# An antibody Fv against a Coccidioides inhibitor I9 domain

An arginine near the target's C-terminus marks this site, pairing with acidic side chains from both VH and VL beside a hydrophobic patch of strand residues. The target is the inhibitor I9 domain of subtilisin-like protease CPC735_012930 from Coccidioides posadasii. All structures and binding outcomes here are predictions, with no measurements behind them.

Target: SYIVVMKDGTSSSDLKSHMNWAANVHHGNLAKQGPSRSIGFQFSFDIGGWRGYSGKFDNDTLNAIVNNAHVKYVEPDRM

Starting design: VH: QVQLVQSGAEVKKPGASVKVSCKAFGYIPRILIIHWVRQAPGQGLEWVGWIGIQKGKTNYAQKFQGRVTMTRDTSISTAYMELSRLRSDDTAVYYCARFSIALLSFDIWGQGTMVTVSS VL: DIQMTQSPSSVSASVGDRVTIACRASESIGNNLNWYQQRPGKAPQLLIYAASDLESGVPSRFSGSGSGTDFTLTINSLQPEDFATYYCQQDDLDIATFGGGTKLEIK

The two are predicted to dock like this:
Amino acid sequence: SYIVVMKDGTSSSDLKSHMNWAANVHHGNLAKQGPSRSIGFQFSFDIGGWRGYSGKFDNDTLNAIVNNAHVKYVEPDRM
Amino acid sequence: QVQLVQSGAEVKKPGASVKVSCKAFGYIPRILIIHWVRQAPGQGLEWVGWIGIQKGKTNYAQKFQGRVTMTRDTSISTAYMELSRLRSDDTAVYYCARFSIALLSFDIWGQGTMVTVSS
Amino acid sequence: DIQMTQSPSSVSASVGDRVTIACRASESIGNNLNWYQQRPGKAPQLLIYAASDLESGVPSRFSGSGSGTDFTLTINSLQPEDFATYYCQQDDLDIATFGGGTKLEIK
């Protein structure tokens, strides 16, 4: 699973809007790539001064998320 | 995967303070949240609190407010827990554990640090 | 605060037995319930997360079930290495709460 960390100052409503955008990218990529396991958000979090969400995404979706203007960075939760 | 190594055993007198360290090795995510959990001899697990390494934010169990201080050194990925005004019932093994956001659980634990408080 | 109640506090069993351990939350926690195994003299280890998902390397004889307030850990065909203390736990992203533990002893 990956952790998506939002830029400082992202509101909860901005996070929800971003997550809706990311979900639409994910579904679009599934349609282009044929059958694959549908994965999405596990949950959003606000902890330790970080706001973001966790999820399982394919590489194309991860690339789109990494390049999104609201995203600070993306990292694996564990290796 | 992340690994946690703790400082060695401590013997203290009542009224003293103890500071235990927990150093992270291996894969170290930027979000690294370390919880502290203690276990008195023959007893269960008791949550003490957590610290986020990067930003230094903390949250302490109510029982320990005013006596526990958690700090960190980001340059060596190390968390510290200091417990002051020690009493005999603070005798316990103190564990640090990494909180996995994806699992909402403690997926990696340190080996534990025995702290003995005796007169 | 959420309270976690485990039962029984101890159980005696033989190798090959099936053992069931219960955990009850004082309010609904969805599936946000973890199980840890602690062998004598060792640190706890994550066994099950999200009520039923096995951590990597955990044998398939372990299973978890439940949601809401009532949760169960089951060990099928008990092995010698399974004699340990088991803790349930939940984390609400702010505080963590452990059950009192269940000690599994060899009969």
């Amino acid at each position: 699973s990956y952790i998506v960390v939002m830029k400082d100052g992202t509101s909860s409503s901005d996070l929800k809007s971003h997550m809706n955008w990311a979900a639409n990218v994910h579904h679009g990529n599934l349609a282009k790539q044929g059958p694959s396991r549908s994965i999405g958000f596990q949950f959003s979090f606000d902890i330790g001064g970080w706001r973001g969400y966790s999820g399982k995404f394919d590489n194309d979706t991860l690339n789109a998320i990494v390049n999104n203007a609201h995203v600070k960075y993306v990292e694996p939760d564990r290796m | 995967q992340v690994q946690l190594v703790q400082s060695g055993a401590e013997v203290k007198k009542p009224g003293a303070s103890v500071k235990v360290s927990c150093k992270a090795f291996g894969y170290i995510p930027r979000i690294l949240i370390i919880h502290w959990v203690r276990q008195a001899p023959g007893q269960g697990l008791e949550w003490v609190g957590w610290i986020g390494i990067q930003k230094g934010k903390t949250n302490y169990a109510q029982k320990f407010q005013g006596r526990v201080t958690m700090t960190r050194d980001t340059s060596i990925s190390t968390a510290y827990m200091e417990l002051s005004r020690l009493r005999s019932d603070d005798t316990a093994v103190y564990y640090c554990a990494r909180f996995s956001i994806a699992l909402l659980s403690f997926d990696i634990w340190g080996q534990g640090t025995m702290v003995t408080v005796s007169s | 605060d959420i309270q976690m109640t485990q039962s029984p506090s101890s159980v005696s069993a033989s190798v090959g037995d099936r053992v069931t351990i219960a955990c009850r939350a004082s309010e609904s926690i969805g599936n946000n319930l973890n199980w840890y195994q602690q062998r004598p003299g060792k640190a706890p280890q994550l066994l099950i997360y999200a009520a039923s998902d096995l951590e990597s390397g955990v044998p398939s004889r372990f299973s978890g079930s439940g949601s809401g307030t009532d949760f169960t850990l089951t060990i099928n065909s008990l092995q010698p290495e399974d004699f340990a203390t088991y803790y349930c736990q939940q984390d609400d992203l702010d505080i963590a709460t452990f059950g009192g533990g269940t000690k599994l002893e060899i009969k």

Numbering is sequential along each chain, not by an antibody scheme. Binder residues carry VH or VL, and unprefixed residues are the target's. Each variant is compared with the reference, the best design so far.

## 1. VL A96G

With A96G in place, predicted binding stays level. Neither residue holds a steady target contact from this CDR-L3 position. Nearby, VL Leu93 shifts from Phe45 and Ile47 to Phe43 at no evident cost. The starting design remains the reference.

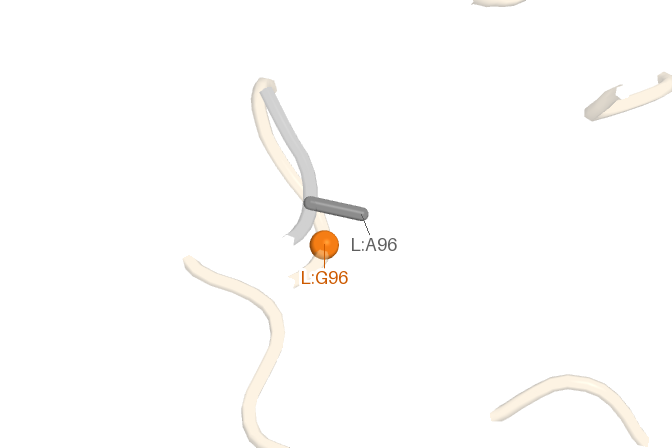
VL A96G, with no target residue near enough to draw; close-ups show old side chains in gray, new ones in orange and target residues in blue. Only one of the repeated predictions is pictured each time, with dashes for its possible hydrogen bonds; the discussion ignores those that don't recur across predictions.

## 2. VH I101M

Scoring of I101M places its predicted binding below the reference. In CDR-H3, VH Ile101 rests against Ile3 and Phase45. Methionine keeps both and reaches Ile47, but VH Phe99 and VL Leu93 lose Ile47, and VH Leu103 leaves Arg78. The longer, more flexible side chain may unsettle its neighbors.

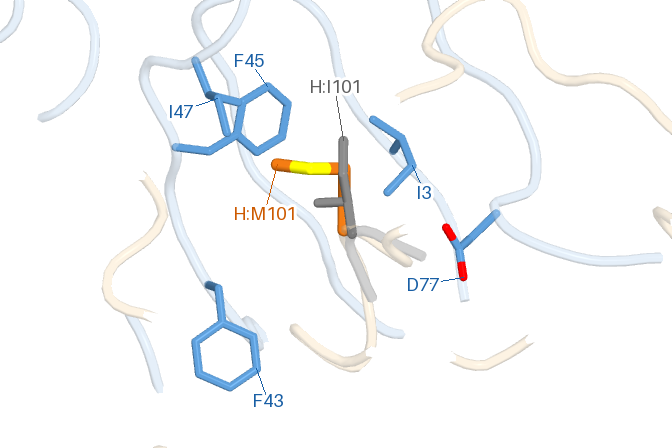
VH I101M with target Ile3, Phe43, Phe45, Ile47 and Asp77.

## 3. VL E55Q

The computed verdict on E55Q is sharply reduced binding. VL Glu55 in CDR-L2 forms a salt bridge with Arg78, and the glutamine variant cannot be placed reliably on the target. Since glutamine is similar in size but neutral, the charge probably matters.

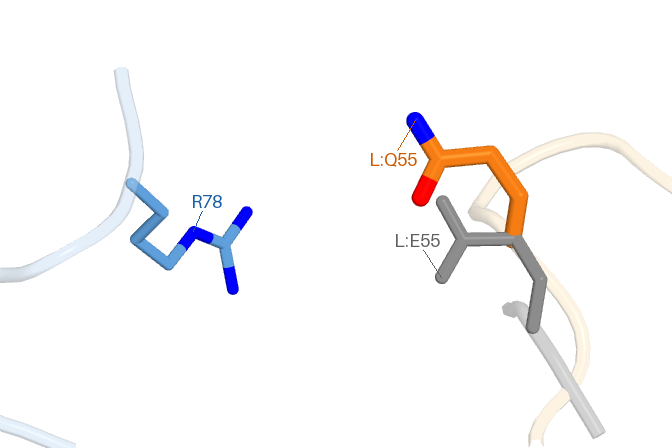
VL E55Q with target Arg78.

## 4. VH P29F

Here's the takeaway for P29F: modelled binding deteriorates severely. VH Pro29 in CDR-H1 only grazes Glu75, Pro76 and Asp77, and the variant has no dependable pose. Such light contacts do not explain the loss, though proline may help shape the loop.

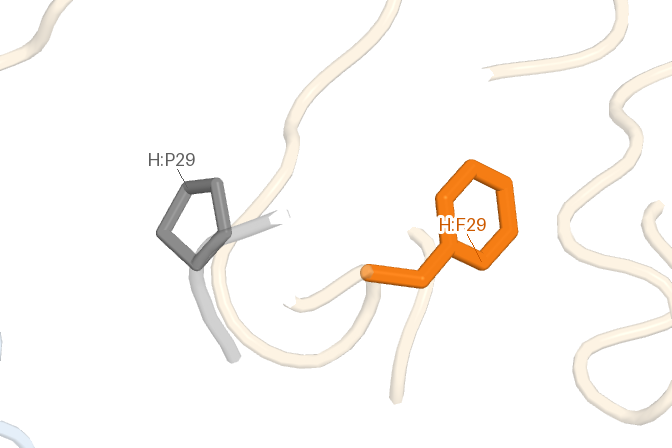
VH P29F, with the old binder overlaid on the new pose and no target residue within drawing range.

## 5. VH I33V

I33V is evaluated for its effect on binding, and the prediction is strongly unfavorable. VH Ile33 in CDR-H1 lies against Ile47, while the valine complex is too uncertain to interpret. Valine is just one carbon smaller, suggesting that this contact needs isoleucine's full reach.

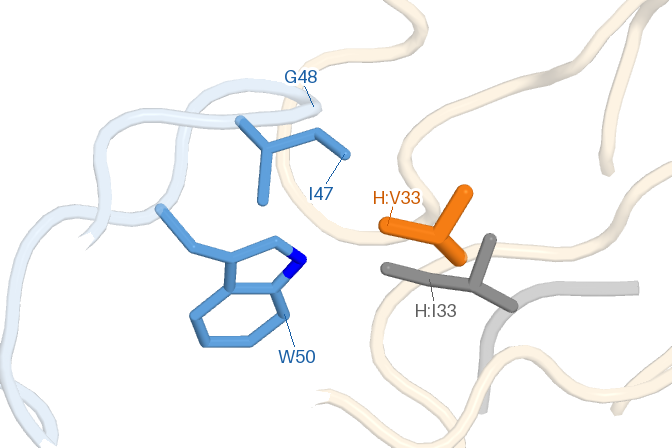
VH I33V with target Ile47, Gly48 and Trp50.

## 6. VH Y27N

Expected effect on affinity, Y27N: highly detrimental. VH Tyr27 in CDR-H1 hydrogen-bonds to the Pro76 backbone and covers Pro76, Arg78 and Met79. No trustworthy pose emerges with asparagine, which can form hydrogen bonds but probably cannot replace the ring's broad surface.

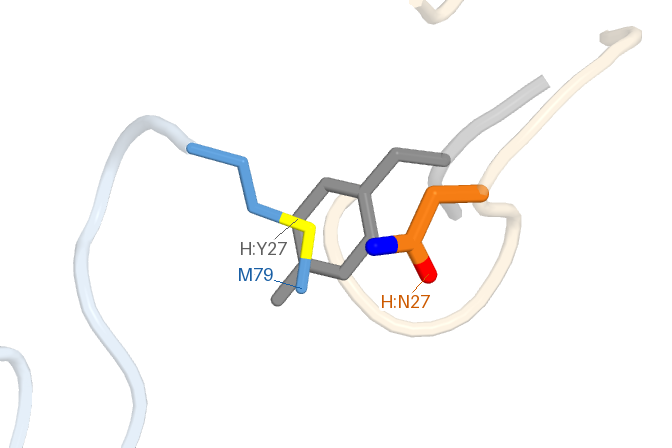
VH Y27N with target Met79, the old binder overlaid on the new pose.

## 7. VH I31L

With I31L in place, predicted binding rises. This CDR-H1 residue keeps its packing against Phe45 and target Trp50 and its backbone hydrogen bond to Glu75. It gives up Val5 and adds a backbone bond to Tyr73. Leucine branches farther from the backbone, which may suit this patch better. This variant becomes the reference.

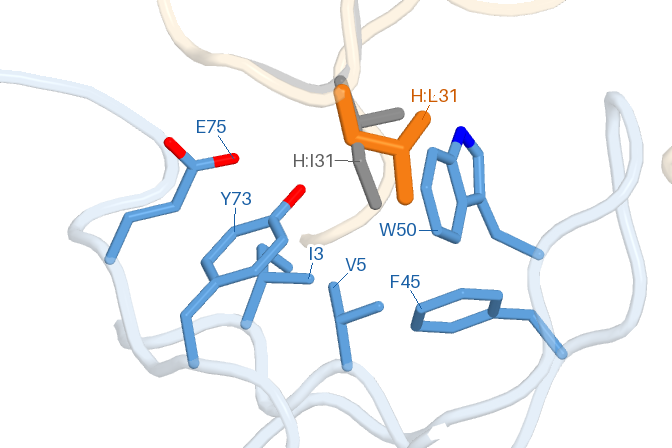
VH I31L with target Val5, Phe45, Trp50, Tyr73 and Glu75.

## 8. VL L93V

Scoring puts L93V level with the reference in predicted binding. The shorter CDR-L3 side chain keeps Ile47 but loses Phase45 contact, apparently a minor one from this position. The change is not kept.

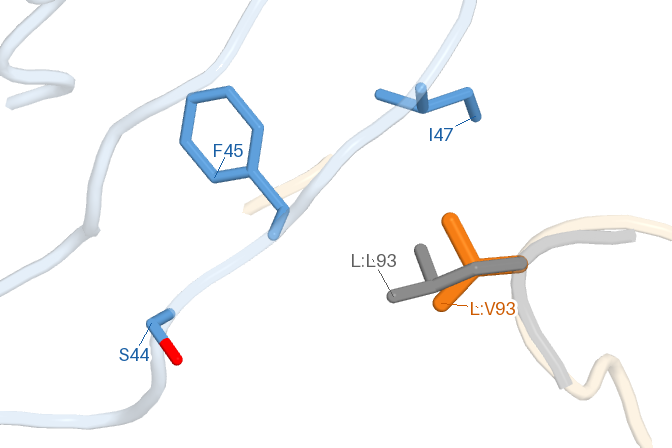
VL L93V with target Ser44, Phe45 and Ile47.

## 9. VH L31E

The verdict on L31E is reduced predicted binding. Glutamate still touches target Trp50 but loses Phe45 and the backbone bonds to Tyr73 and Glu75. The salt bridge from VH Lys55 to Asp8 also goes. A carboxylate is probably costly to bury against this aromatic surface, and leucine stays.

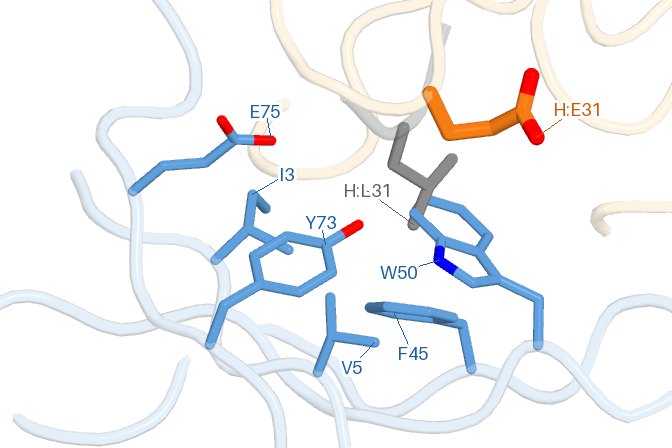
VH L31E with target Phe45, Trp50, Tyr73 and Glu75.

## 10. VH K55T

The takeaway for K55T is that computed binding deteriorates. VH Lys55 in CDR-H2 forms a salt bridge with Asp8, bonds to the Gly49 backbone and lies along Gly49 and target Trp50. Threonine retains only the tryptophan contact, so both length and positive charge appear useful.

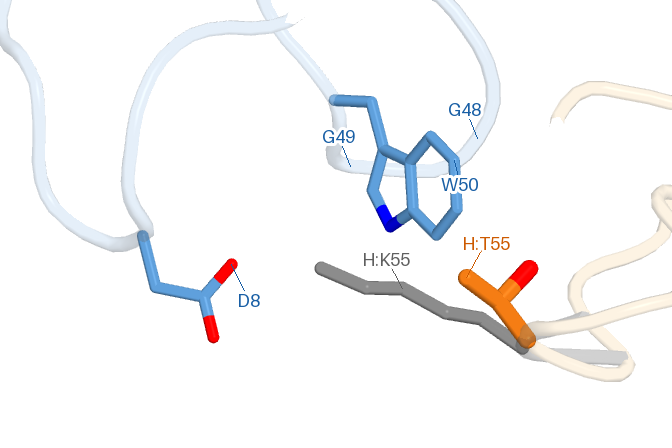
VH K55T with target Asp8, Gly48, Gly49 and Trp50.

## 11. VH R30Y

R30Y is evaluated against the target, and the predicted effect on binding is very unfavorable. VH Arg30 in CDR-H1 leans on Tyr73 while its backbone bonds to Glu75. Tyrosine leaves the binding pose unresolved. A rigid ring may not fit where the flexible arginine does.

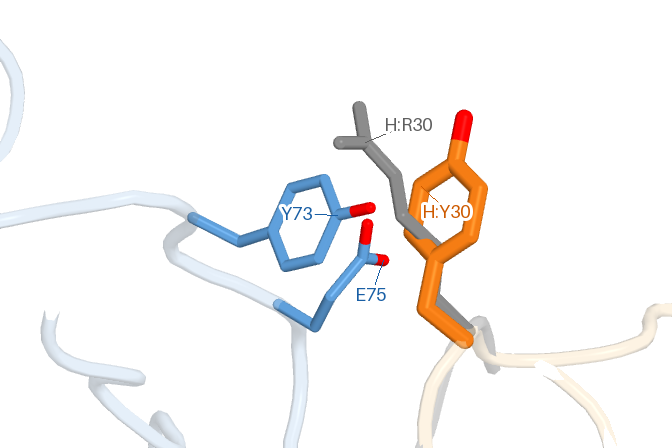
VH R30Y with target Tyr73 and Glu75.

## 12. VH P29F

Predicted effect on affinity, P29F, now alongside VH Leu31: detrimental. Where proline brushes Glu75 and Pro76, phenylalanine presses against Glu75, Asp77, Arg78 and Met79. However, VH Tyr27 loses its hold on Pro76 and Arg78 and bonds to Glu75 instead. The new ring seems to gain contact at the expense of a more valuable neighbor.

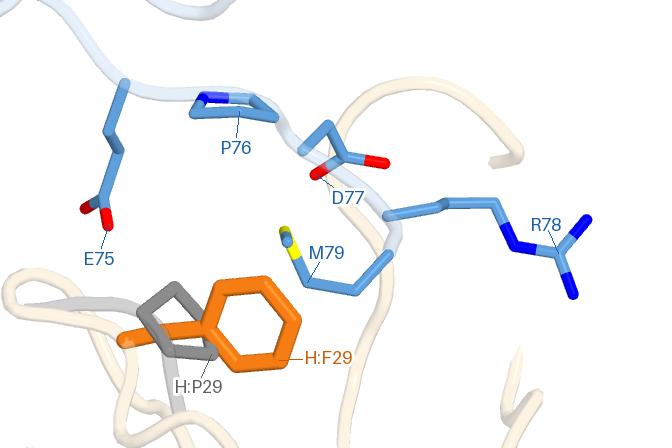
VH P29F with target Glu75, Pro76, Asp77, Arg78 and Met79.

## 13. VH L104R

With L104R in place, modelled binding rises. At this CDR-H3 position, arginine meets Phe43 as leucine does, and no new salt bridge appears. A cation–π attraction to the ring is possible, but the contacts do not establish a cause. The change joins VH I31L in the reference.

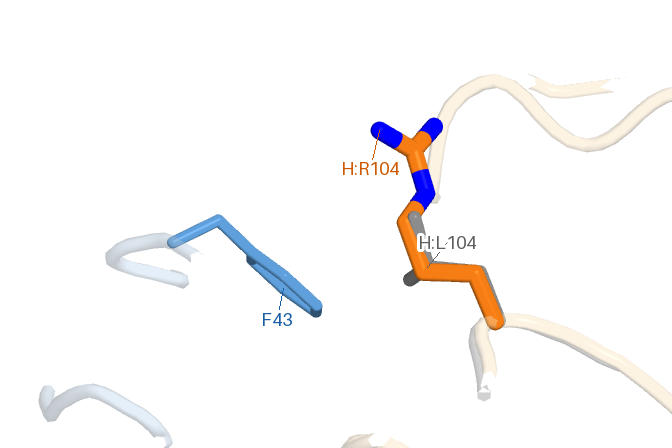
VH L104R with target Phe43.

## 14. VH L31I

Scoring of the reversal L31I places its expected binding below the reference. Isoleucine regains Val5, while VH Phe99 loses Ile47. Both isomers here touch Phe45 and target Trp50 and bond to Glu75. Neither bonds to Tyr73, so shape is a likelier source of leucine's advantage than that bond.

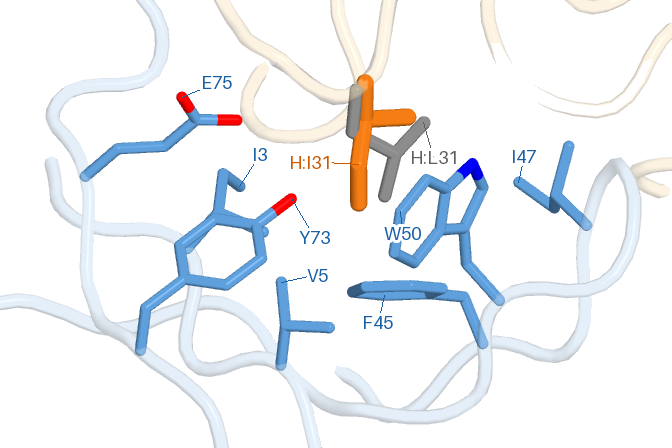
VH L31I with target Val5, Phe45, Ile47, Trp50 and Glu75.

## 15. VH A102S

The computed verdict on A102S is unchanged binding. Serine keeps alanine's CDR-H3 contact with Asp77 and adds side-chain and backbone hydrogen bonds to it. These may only repay the cost of shedding water from the polar groups. Alanine stays.

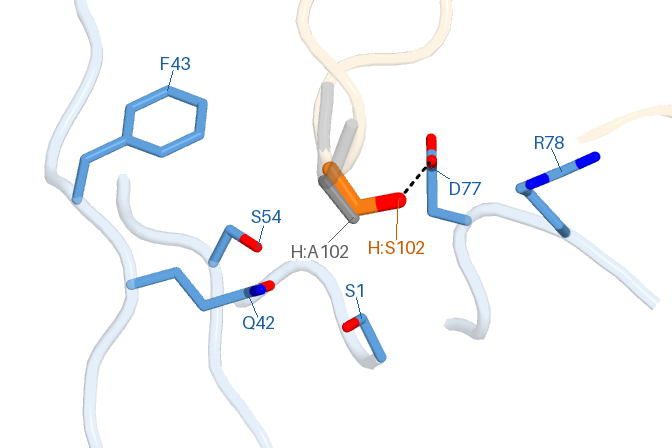
VH A102S with target Gln42, Phe43, Asp77 and Arg78.

## 16. VH W50Q

Here's the takeaway for W50Q: predicted binding holds steady. In the reference, VH Trp50 of CDR-H2 sits against Gly48, whereas glutamine only skims Ile47. The large ring seems to contribute little in this setting. The change is not carried forward.

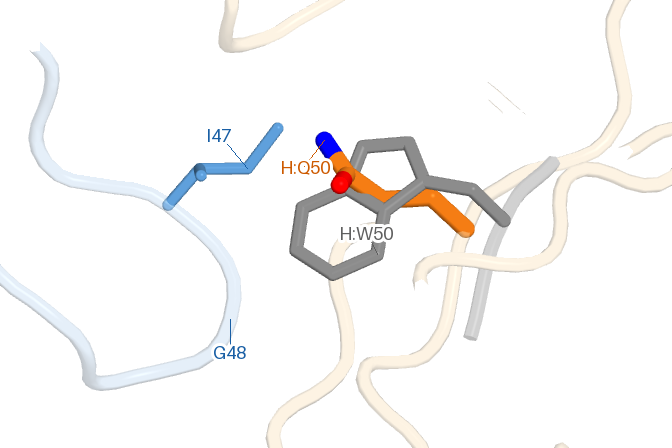
VH W50Q with target Ile47 and Gly48.

## 17. VH Q54E

Q54E is evaluated for binding, and the computed call is neutral. Both side chains reach from CDR-H2 to target Trp50, and the added charge forms no salt bridge. Glutamate appears tolerated here, unlike at VH position 31, but the reference keeps glutamine.

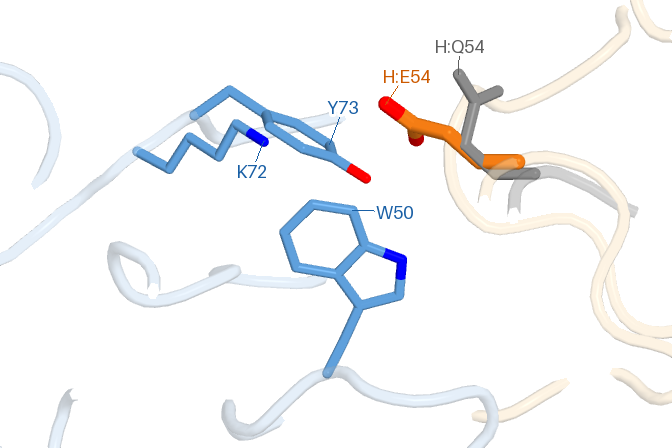
VH Q54E with target Trp50, Lys72 and Tyr73.

## 18. VH F99L

Expected effect on affinity, F99L: slightly beneficial. Phenylalanine at this CDR-H3 position packs against Ile47, while leucine hardly reaches it. VH Trp50 regains its own contact with Ile47, perhaps because the smaller neighbor leaves room. The change is kept.

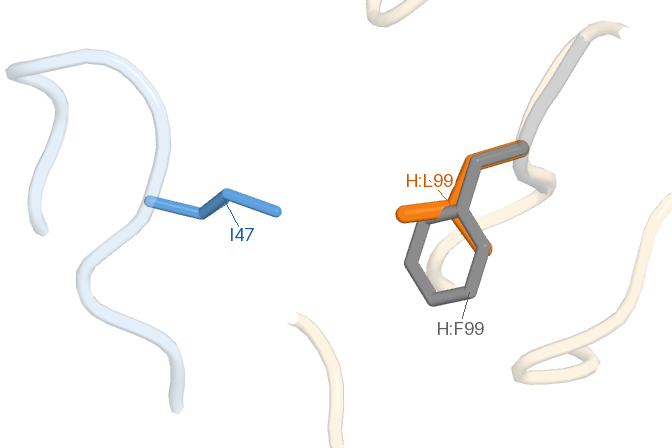
VH F99L with target Ile47.

## The resulting design

The best design carries VH I31L+F99L+L104R with VL unchanged. It is predicted to bind far better than the start, and its interface is modelled with confidence.

Final design: VH: QVQLVQSGAEVKKPGASVKVSCKAFGYIPRLLIIHWVRQAPGQGLEWVGWIGIQKGKTNYAQKFQGRVTMTRDTSISTAYMELSRLRSDDTAVYYCARLSIALRSFDIWGQGTMVTVSS VL: DIQMTQSPSSVSASVGDRVTIACRASESIGNNLNWYQQRPGKAPQLLIYAASDLESGVPSRFSGSGSGTDFTLTINSLQPEDFATYYCQQDDLDIATFGGGTKLEIK

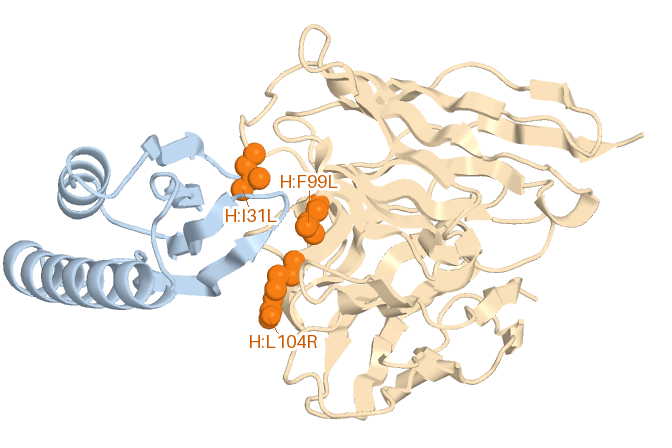
The final complex, with the target in pale blue, the binder in pale orange and the side chains of VH I31L+F99L+L104R as orange spheres.

## What this target wants

Along the target's C-terminal stretch, the predictions favor a negative charge at VL 55 facing Arg78 and a tyrosine at VH 27 spanning Pro76 to Met79. They also prefer proline at VH 29 and arginine at VH 30 over the aromatic replacements tried. VH Arg98 and VH Ser100 engage Asp77, and VH Asp107 pairs with Arg78, though no variant tests these.

Across the hydrophobic strands, the predictions favor closely fitted aliphatic side chains: leucine at VH 31 on Phe45 and target Trp50, isoleucine at VH 33 on Ile47, and isoleucine at VH 101 on Ile3 and Phe45. Leucine has a slight edge at VH 99. Long, positive side chains suit the flanks, with lysine at VH 55 reaching Asp8 and arginine at VH 104 meeting Phe43.

VL 93, VL 96, VH 50, VH 54 and VH 102 tolerate the changes tried. The predictions argue against removing the charge at VL 55 or VH 55, putting an acid at VH 31, shrinking VH 27 or VH 33, and lengthening VH 101. Added contacts alone are a poor guide, especially when neighboring residues lose theirs.